# Substitutions in a nanobody designed against a methyltransferase

The target is an S-adenosyl-L-methionine methyltransferase from Pseudomonadota: MSRLDSSIRRLQAQRGCLDWACEAIAGIPGIVIELGLGNGRTYDHLRERFGAGREIYAFDRRLAAHPACVPPADRLLLGELREILPRFAGGPVALAHADLGSGDGLESAALARWLGPALAPLMARGGIALSDQALADPRLSPLALPATVPDGRYFAYRRV

The starting design is a 114-residue nanobody (VHH): DVQLQESGGGLVQAGGSLRLSCAASGSISSYASVGWWRQAPGKEREFVARIQTDEEPYLADSVKGRFTISIDSAENTLALQMNRLKPEDTAVYYCFASRWKFYWGQGTQVTVSS

Predicted complex (target, then binder):
Amino acid sequence: MSRLDSSIRRLQAQRGCLDWACEAIAGIPGIVIELGLGNGRTYDHLRERFGAGREIYAFDRRLAAHPACVPPADRLLLGELREILPRFAGGPVALAHADLGSGDGLESAALARWLGPALAPLMARGGIALSDQALADPRLSPLALPATVPDGRYFAYRRV
Amino acid sequence: DVQLQESGGGLVQAGGSLRLSCAASGSISSYASVGWWRQAPGKEREFVARIQTDEEPYLADSVKGRFTISIDSAENTLALQMNRLKPEDTAVYYCFASRWKFYWGQGTQVTVSS
């Protein structure tokens, strides 16, 4: 299996998770949050899927996204996630997509440990959290992802 | 499109009480979440309390046991009952609602004197 093949499979899995989540939140009122804008690829995909139907708010430390994938200024929050996420404490969030993984597993795990308890109160009952790191909170009940998603690559939760 | 208007702010002595109200355009029960934020001079806006559909009220740790949030469906208003007020509670209080996006009121001043 080539590194190119492996990358294609990872991107296909990511798209599949996002598409699945967009369907899973049908009828659940709330906004969408993108925790980790990065190059903007997943934000761009979600924006296309929702169109004008839901607002998407993106969070990152700094803006590194492709210019065509930059959210409107009033929907882009730059800063430390622990400081800026509370701005949406008024919820509800129907879909949260967290892309927290960079190269440092300890930093990513520490942030994910904080994120579960911080995110759960913001989410609508029945809403979906997708994360590249495992989250832990009693109100976030694990969900099975499509069989095409490799185990341990993505984690999905329903807010109960 | 959505209009939120706060009332009930004012000056009160420490230990006293105030009740804030927020009137919303359209039915307040149609929003997925309604609540209150506050902003003290020179500080960032901070969360106070909210009610999400089918959820128990959620309050910030700094106000638990002193503040109560409620909806009056008959009057179509959101209320914040603030008891045992402290000088640290001095701030502009903003009504907040959300559905597919966020909406904010203009704010009402609460001042707690020593």
């Amino acid at each position: 299996m080539s590194r190119l093949d492996s990358s294609i499979r990872r991107l296909q899995a990511q798209r599949g998770c996002l598409d699945w989540a967009c369907e899973a939140i049908a009828g659940i009122p709330g906004i969408v949050i993108e925790l980790g804008l990065g190059n903007g690829r997943t934000y761009d995909h979600l924006r296309e899927r929702f169109g004008a139907g839901r607002e998407i708010y993106a969070f990152d430390r700094r803006l590194a996204a492709h210019p065509a994938c930059v959210p409107p200024a009033d929907r882009l929050l730059l800063g430390e996630l622990r400081e800026i996420l509370p701005r949406f404490a008024g919820g509800p969030v129907a879909l949260a997509h967290a892309d927290l993984g960079s190269g440092d597993g300890l930093e990513s795990a520490a942030l994910a440990r904080w994120l579960g308890p911080a995110l759960a109160p913001l989410m609508a009952r029945g809403g979906i959290a997708l994360s590249d790191q495992a989250l832990a909170d009693p109100r976030l009940s694990p969900l099975a992802l499509p069989a095409t998603v490799p185990d341990g690559r993505y984690f999905a939760y329903r807010r109960v | 499109d959505v209009q939120l208007q706060e009332s009930g702010g004012g000056l009160v002595q420490a230990g006293g009480s105030l009740r804030l109200s927020c009137a919303a355009s359209g039915s307040i029960s149609s929003y997925a979440s309604v609540g209150w934020w506050r902003q003290a001079p020179g500080k960032e806006r901070e969360f106070v309390a909210r009610i999400q559909t089918d959820e128990e009220p959620y309050l910030a740790d700094s106000v638990k046991g002193r503040f109560t949030i409620s909806i009056d469906s008959a009057e179509n208003t959101l209320a914040l009952q603030m008891n045992r007020l402290k000088p640290e509670d001095t701030a502009v209080y903003y009504c907040f609602a959300s559905r597919w996006k966020f909406y904010w009121g203009q704010g009402t001043q609460v001042t707690v004197s020593s």

All structures here are computed, and every effect on binding is predicted from them rather than measured. Numbering runs sequentially along each chain, without an antibody scheme.

The nanobody sits mainly on target loops. Its CDR3 lies along target residues 28–31 and 54–57, making backbone hydrogen bonds, while its Phe102 rests against target Ile31, Tyr57 and Phe88. All three CDRs, with framework residues Trp37 and Phe47, gather around the target's Ala89-Gly90-Gly91-Pro92 loop. In CDR2, binder Glu55 forms salt bridges with target Arg125 and Arg159. Each mutant is compared with the reference, meaning the best design so far, initially this one.

Mutant 1. Ser98→Tyr replaces a small CDR3 residue that hydrogen-bonds to the backbone of target Gly91. By the model, the mutant is less likely to bind. It cannot be placed reliably on the target, perhaps because a phenol ring does not fit where serine approaches the backbone so closely.

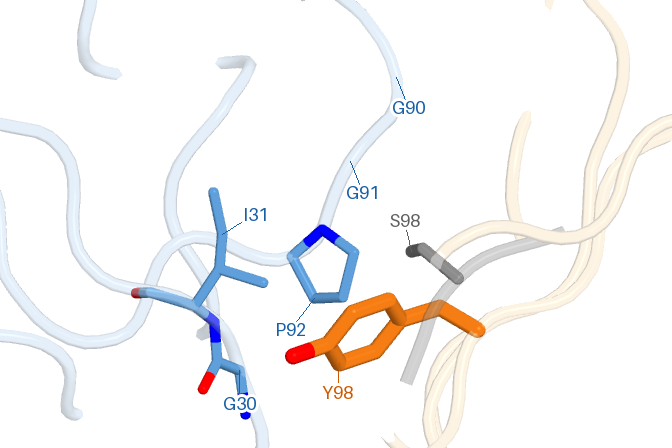
Ser98→Tyr near target Gly90, Gly91 and Pro92, with the old side chain gray, the new one orange and target residues blue. Here and below, any dashes link polar atoms that lie close in one sampled model; the text follows the consensus of the predictions, so the two can differ.

Mutant 2. Ala32→Leu enlarges a CDR1 side chain that touches target Pro29 and Pro92. The model makes binding less likely. No dependable arrangement of the complex emerges, and one reading is that the prolines leave room for little more than a methyl group.

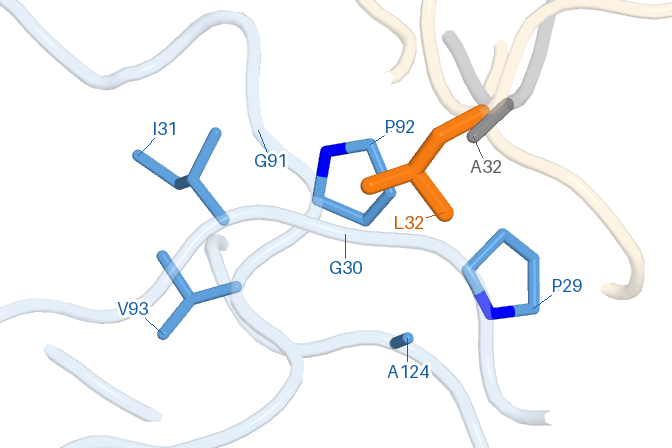
Ala32→Leu, laid onto the earlier design's pose, near target Pro29 and Pro92.

Mutant 3. Trp100→Gln puts a polar amide in CDR3, where the indole lies against target Ile28, Pro29 and Arg54 and the backbone pairs with that of target Glu55. This mutant is predicted to be less likely to bind. Its placement is uncertain, but glutamine plausibly lacks the broad, flat surface those neighbors offer to pack with.

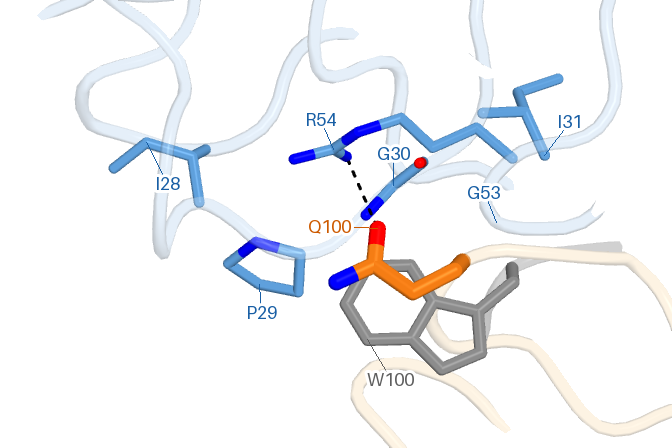
Trp100→Gln beside target Ile28, Pro29 and Arg54.

Mutant 4. Trp100→Phe sets a smaller aromatic ring at the same patch of target Ile28, Pro29 and Arg54. The model finds it more likely to bind, and it becomes the reference. Phe100 gives up Ile28 but keeps Pro29, Arg54 and the backbone bond to target Glu55, while binder Phe47 gains contact with target Gly90. A single ring seems sufficient, and may let the nanobody settle more comfortably.

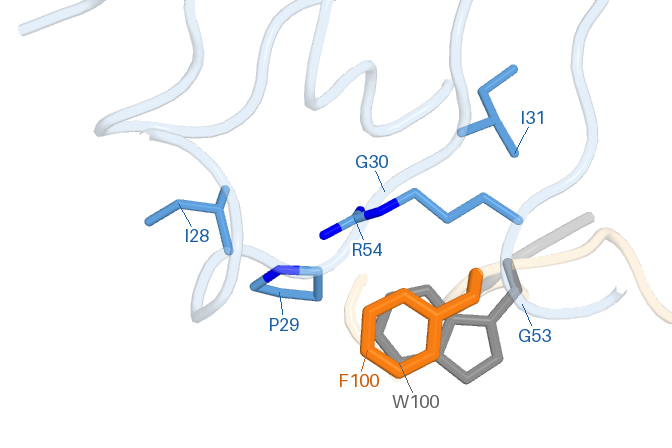
Trp100→Phe beside target Ile28, Pro29 and Arg54.

Mutant 5. Lys101→Arg changes the cationic group of a CDR3 residue lying against target Glu55. The predicted likelihood of binding is about the same, so the reference keeps lysine. Arginine adds a salt bridge to that glutamate but also comes near target Arg75, and binder Phe47 loses contact with target Gly90. The gains and costs may cancel.

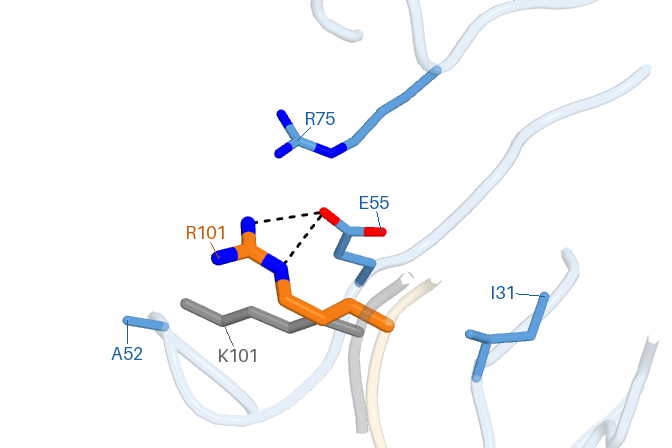
Lys101→Arg with target Glu55 and Arg75.

Mutant 6. Arg50→Ile shortens and neutralizes a CDR2 residue that touches target Gly90 and hydrogen-bonds to the backbone of target Pro121. Binding becomes far less likely, by the model, which finds no convincing pose. Isoleucine's side chain has neither arginine's reach nor its hydrogen-bond donors, which probably explains the loss.

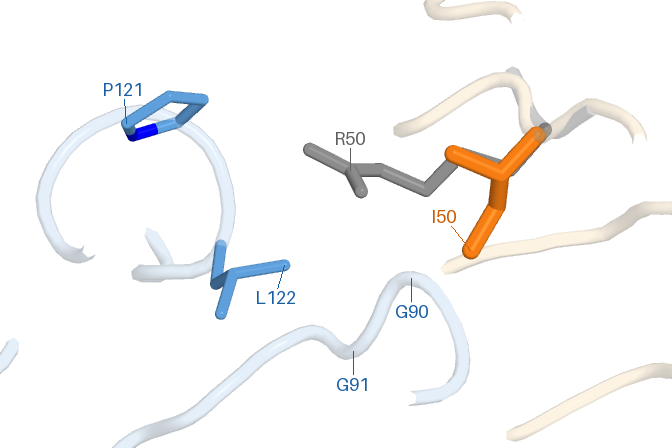
Arg50→Ile, laid onto the earlier design's pose, near target Gly90 and Pro121.

Mutant 7. Gln52→Met exchanges an amide for a thioether in CDR2, where glutamine touches target Pro92 and hydrogen-bonds to the backbone of target Met123. The model rates this mutant far more likely to bind, and the reference now carries both Met52 and Phe100. Methionine lies against target Gly91 as well as Pro92. The glutamine's hydrogen bond disappears, as does a backbone bond between binder Phe102 and target Glu55, suggesting that nonpolar packing on this loop outweighs both.

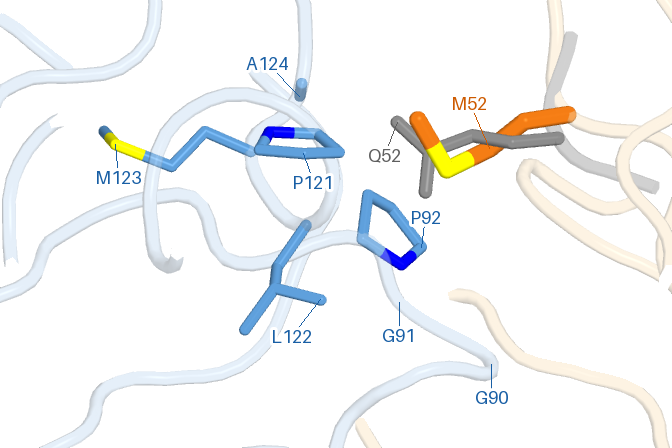
Gln52→Met with target Gly91, Pro92 and Met123.

Mutant 8. Asp54→Ser removes a negative charge from a CDR2 residue that only grazes target Arg125. The result is far less likely to bind, according to the model. Serine grazes the same arginine, and binder Phe102 regains its backbone bond, so direct contacts do not explain the drop. Aspartate may attract the arginine at a distance or help shape CDR2.

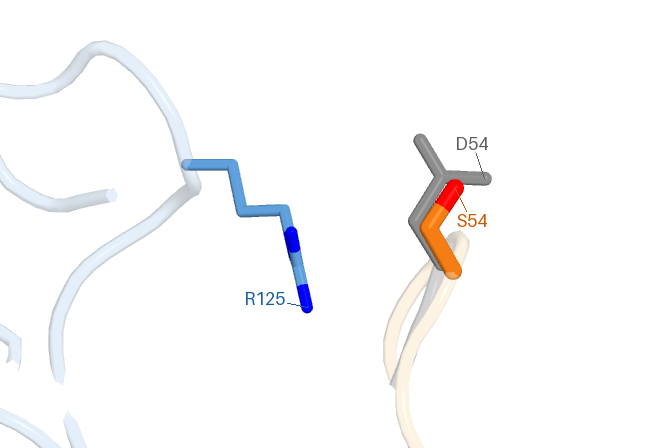
Asp54→Ser near target Arg125.

Mutant 9. Phe100→Lys puts a flexible cation where the CDR3 ring meets target Pro29 and Arg54. In the model, binding is less likely. Lysine keeps the backbone bond to target Glu55, and binder Phe102 regains its own, but contact with Pro29 is lost. The new charge also sits against Arg54, so repulsion probably compounds the poorer packing.

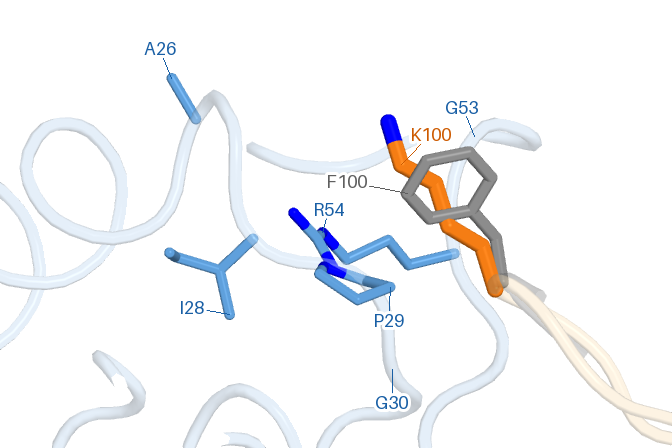
Phe100→Lys beside target Pro29 and Arg54.

Mutant 10. Lys101→Ile places a branched hydrocarbon at the CDR3 position resting on target Glu55. The predicted chance of binding falls sharply. Isoleucine still touches the glutamate, and binder Phe102 gains a backbone bond to it and a contact with target Gly91. Since arginine is tolerated here, the missing positive charge is the likeliest cause.

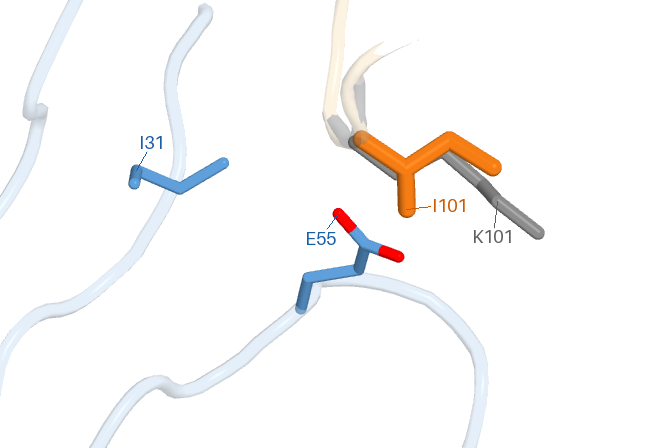
Lys101→Ile with target Ile31 and Glu55.

Mutant 11. Ser98→Thr adds a methyl group to the CDR3 residue hydrogen-bonded to the backbone of target Gly91. The model judges it about as likely to bind, and serine stays. Threonine keeps the bond and packs against target Gly91 and Pro92, while binder Phe102 regains its backbone bond. Taken with tyrosine, this suggests that a small hydroxyl side chain suffices and extra contact adds little.

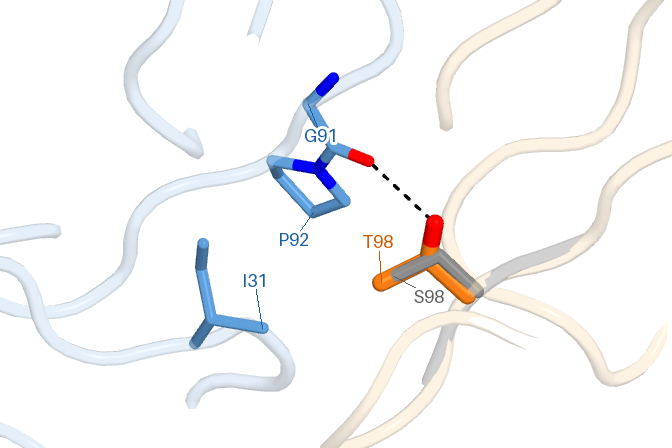
Ser98→Thr beside target Gly91 and Pro92.

Mutant 12. Arg50→Tyr introduces a ring in CDR2, where arginine now hydrogen-bonds to the backbones of target Ala89 and Pro121 and touches Gly90. This mutant is far less likely to bind, by the model, and has no trustworthy pose. As with isoleucine, the likely problem is losing a long side chain that can donate hydrogen bonds to backbone carbonyls.

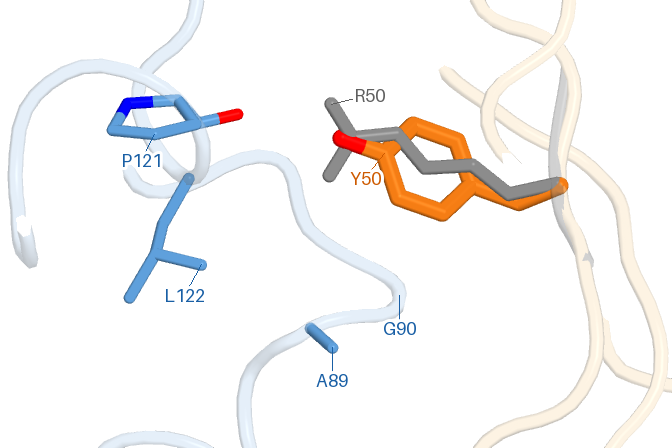
Arg50→Tyr, laid onto the earlier design's pose, near target Ala89, Gly90 and Pro121.

Mutant 13. Arg99→Met neutralizes a CDR3 residue whose backbone pairs with that of target Gly30. The modeled likelihood of binding is essentially unchanged, and the reference keeps arginine. Methionine preserves the bond and adds contact with target Pro29. This position appears to work mainly through its backbone.

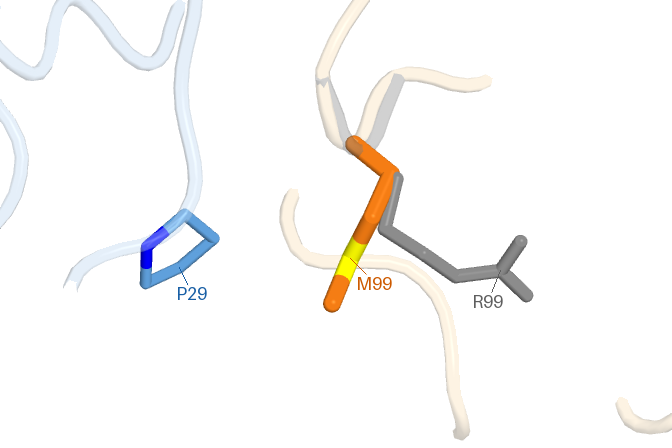
Arg99→Met beside target Pro29.

Mutant 14. Ser33→Asp brings a carboxylate into CDR1, where the reference's serine hydrogen-bonds to the backbone of target Gly90. The model makes binding far less likely and cannot settle on a pose. A larger, charged group that cannot donate a hydrogen bond is probably a poor match for this stretch of backbone.

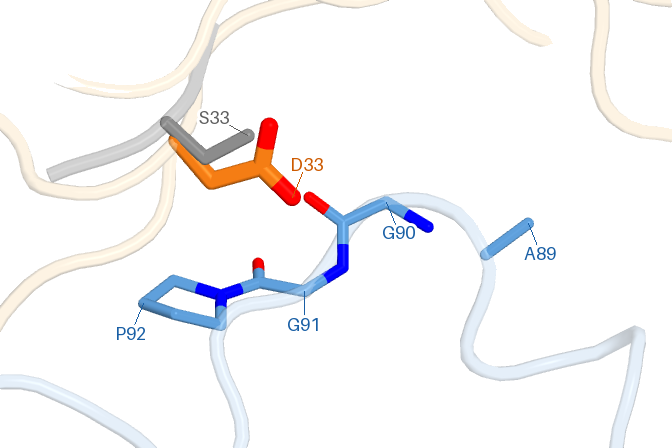
Ser33→Asp, laid onto the earlier design's pose, near target Gly90 and Gly91.

Mutant 15. Asp54→Asn keeps the shape but drops the charge of the CDR2 residue that brushes target Arg125. By the model, it is less likely to bind. Asparagine makes the same marginal contact, and binder Met52 loses its packing on target Gly91. With both neutral replacements faring worse than aspartate, charge is a reasonable explanation, though the contacts do not establish it.

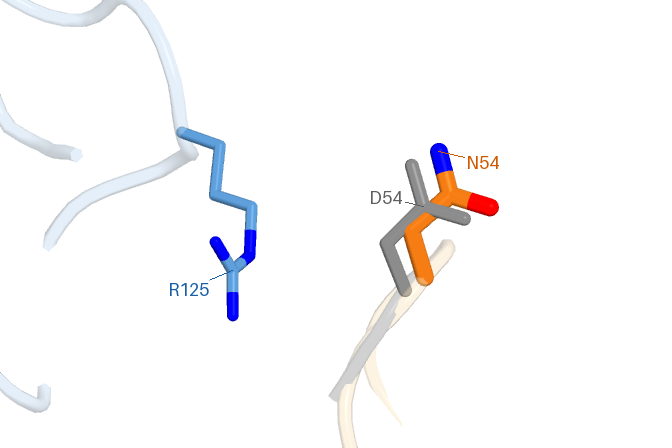
Asp54→Asn near target Arg125.

Mutant 16. Ser33→Ala removes just the CDR1 hydroxyl that bonds to the backbone of target Gly90. Binding is predicted to be far less likely. Alanine only skims target Gly91 and Pro92, and binder Arg50 and Met52 lose their packing on target Gly90 and Gly91, respectively. Binder Trp37 gains contact with target Phe88, and binder Phe102 with target Glu55 and Gly90, evidently without compensating. Together with the aspartate result, this suggests that the hydroxyl holds the loop in register.

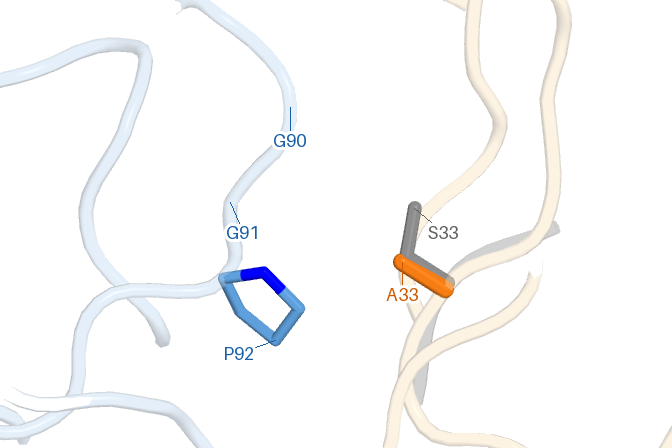
Ser33→Ala beside target Gly90, Gly91 and Pro92.

The best design is mutant 7, which carries Trp100→Phe and Gln52→Met. The model places it confidently and finds it far more likely to bind than the starting design.

Its sequence is: DVQLQESGGGLVQAGGSLRLSCAASGSISSYASVGWWRQAPGKEREFVARIMTDEEPYLADSVKGRFTISIDSAENTLALQMNRLKPEDTAVYYCFASRFKFYWGQGTQVTVSS

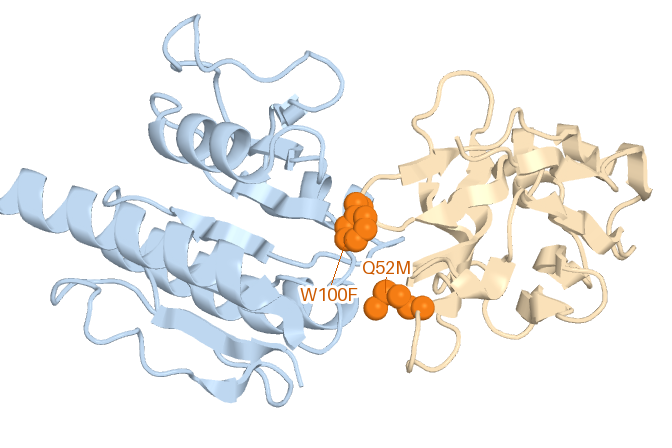
The final complex, with the target pale blue, the binder pale orange and the side chains from Gln52→Met and Trp100→Phe as orange spheres.

The predictions favor a binder that meets the backbone of the target's Ala89–Pro92 loop with well-placed hydrogen-bond donors: serine at binder position 33, arginine at 50, and serine or threonine at 98. Beside these they favor nonpolar packing, from a small alanine at 32 and a flexible methionine at 52. In CDR3 they prefer phenylalanine at 100 and a positive residue at 101, facing target Glu55, while 99 accepts arginine or methionine. Aspartate is preferred at binder position 54 despite its slight contact. Binder Phe102 and the salt-bridging Glu44 and Glu55 also contact the target in the final model, but their contributions are untested.

The changes to avoid, by the model, are bulk at binder positions 32 and 98, loss of the donors at 33 and 50, loss of charge at 54 and 101, and flexible polar side chains at 100.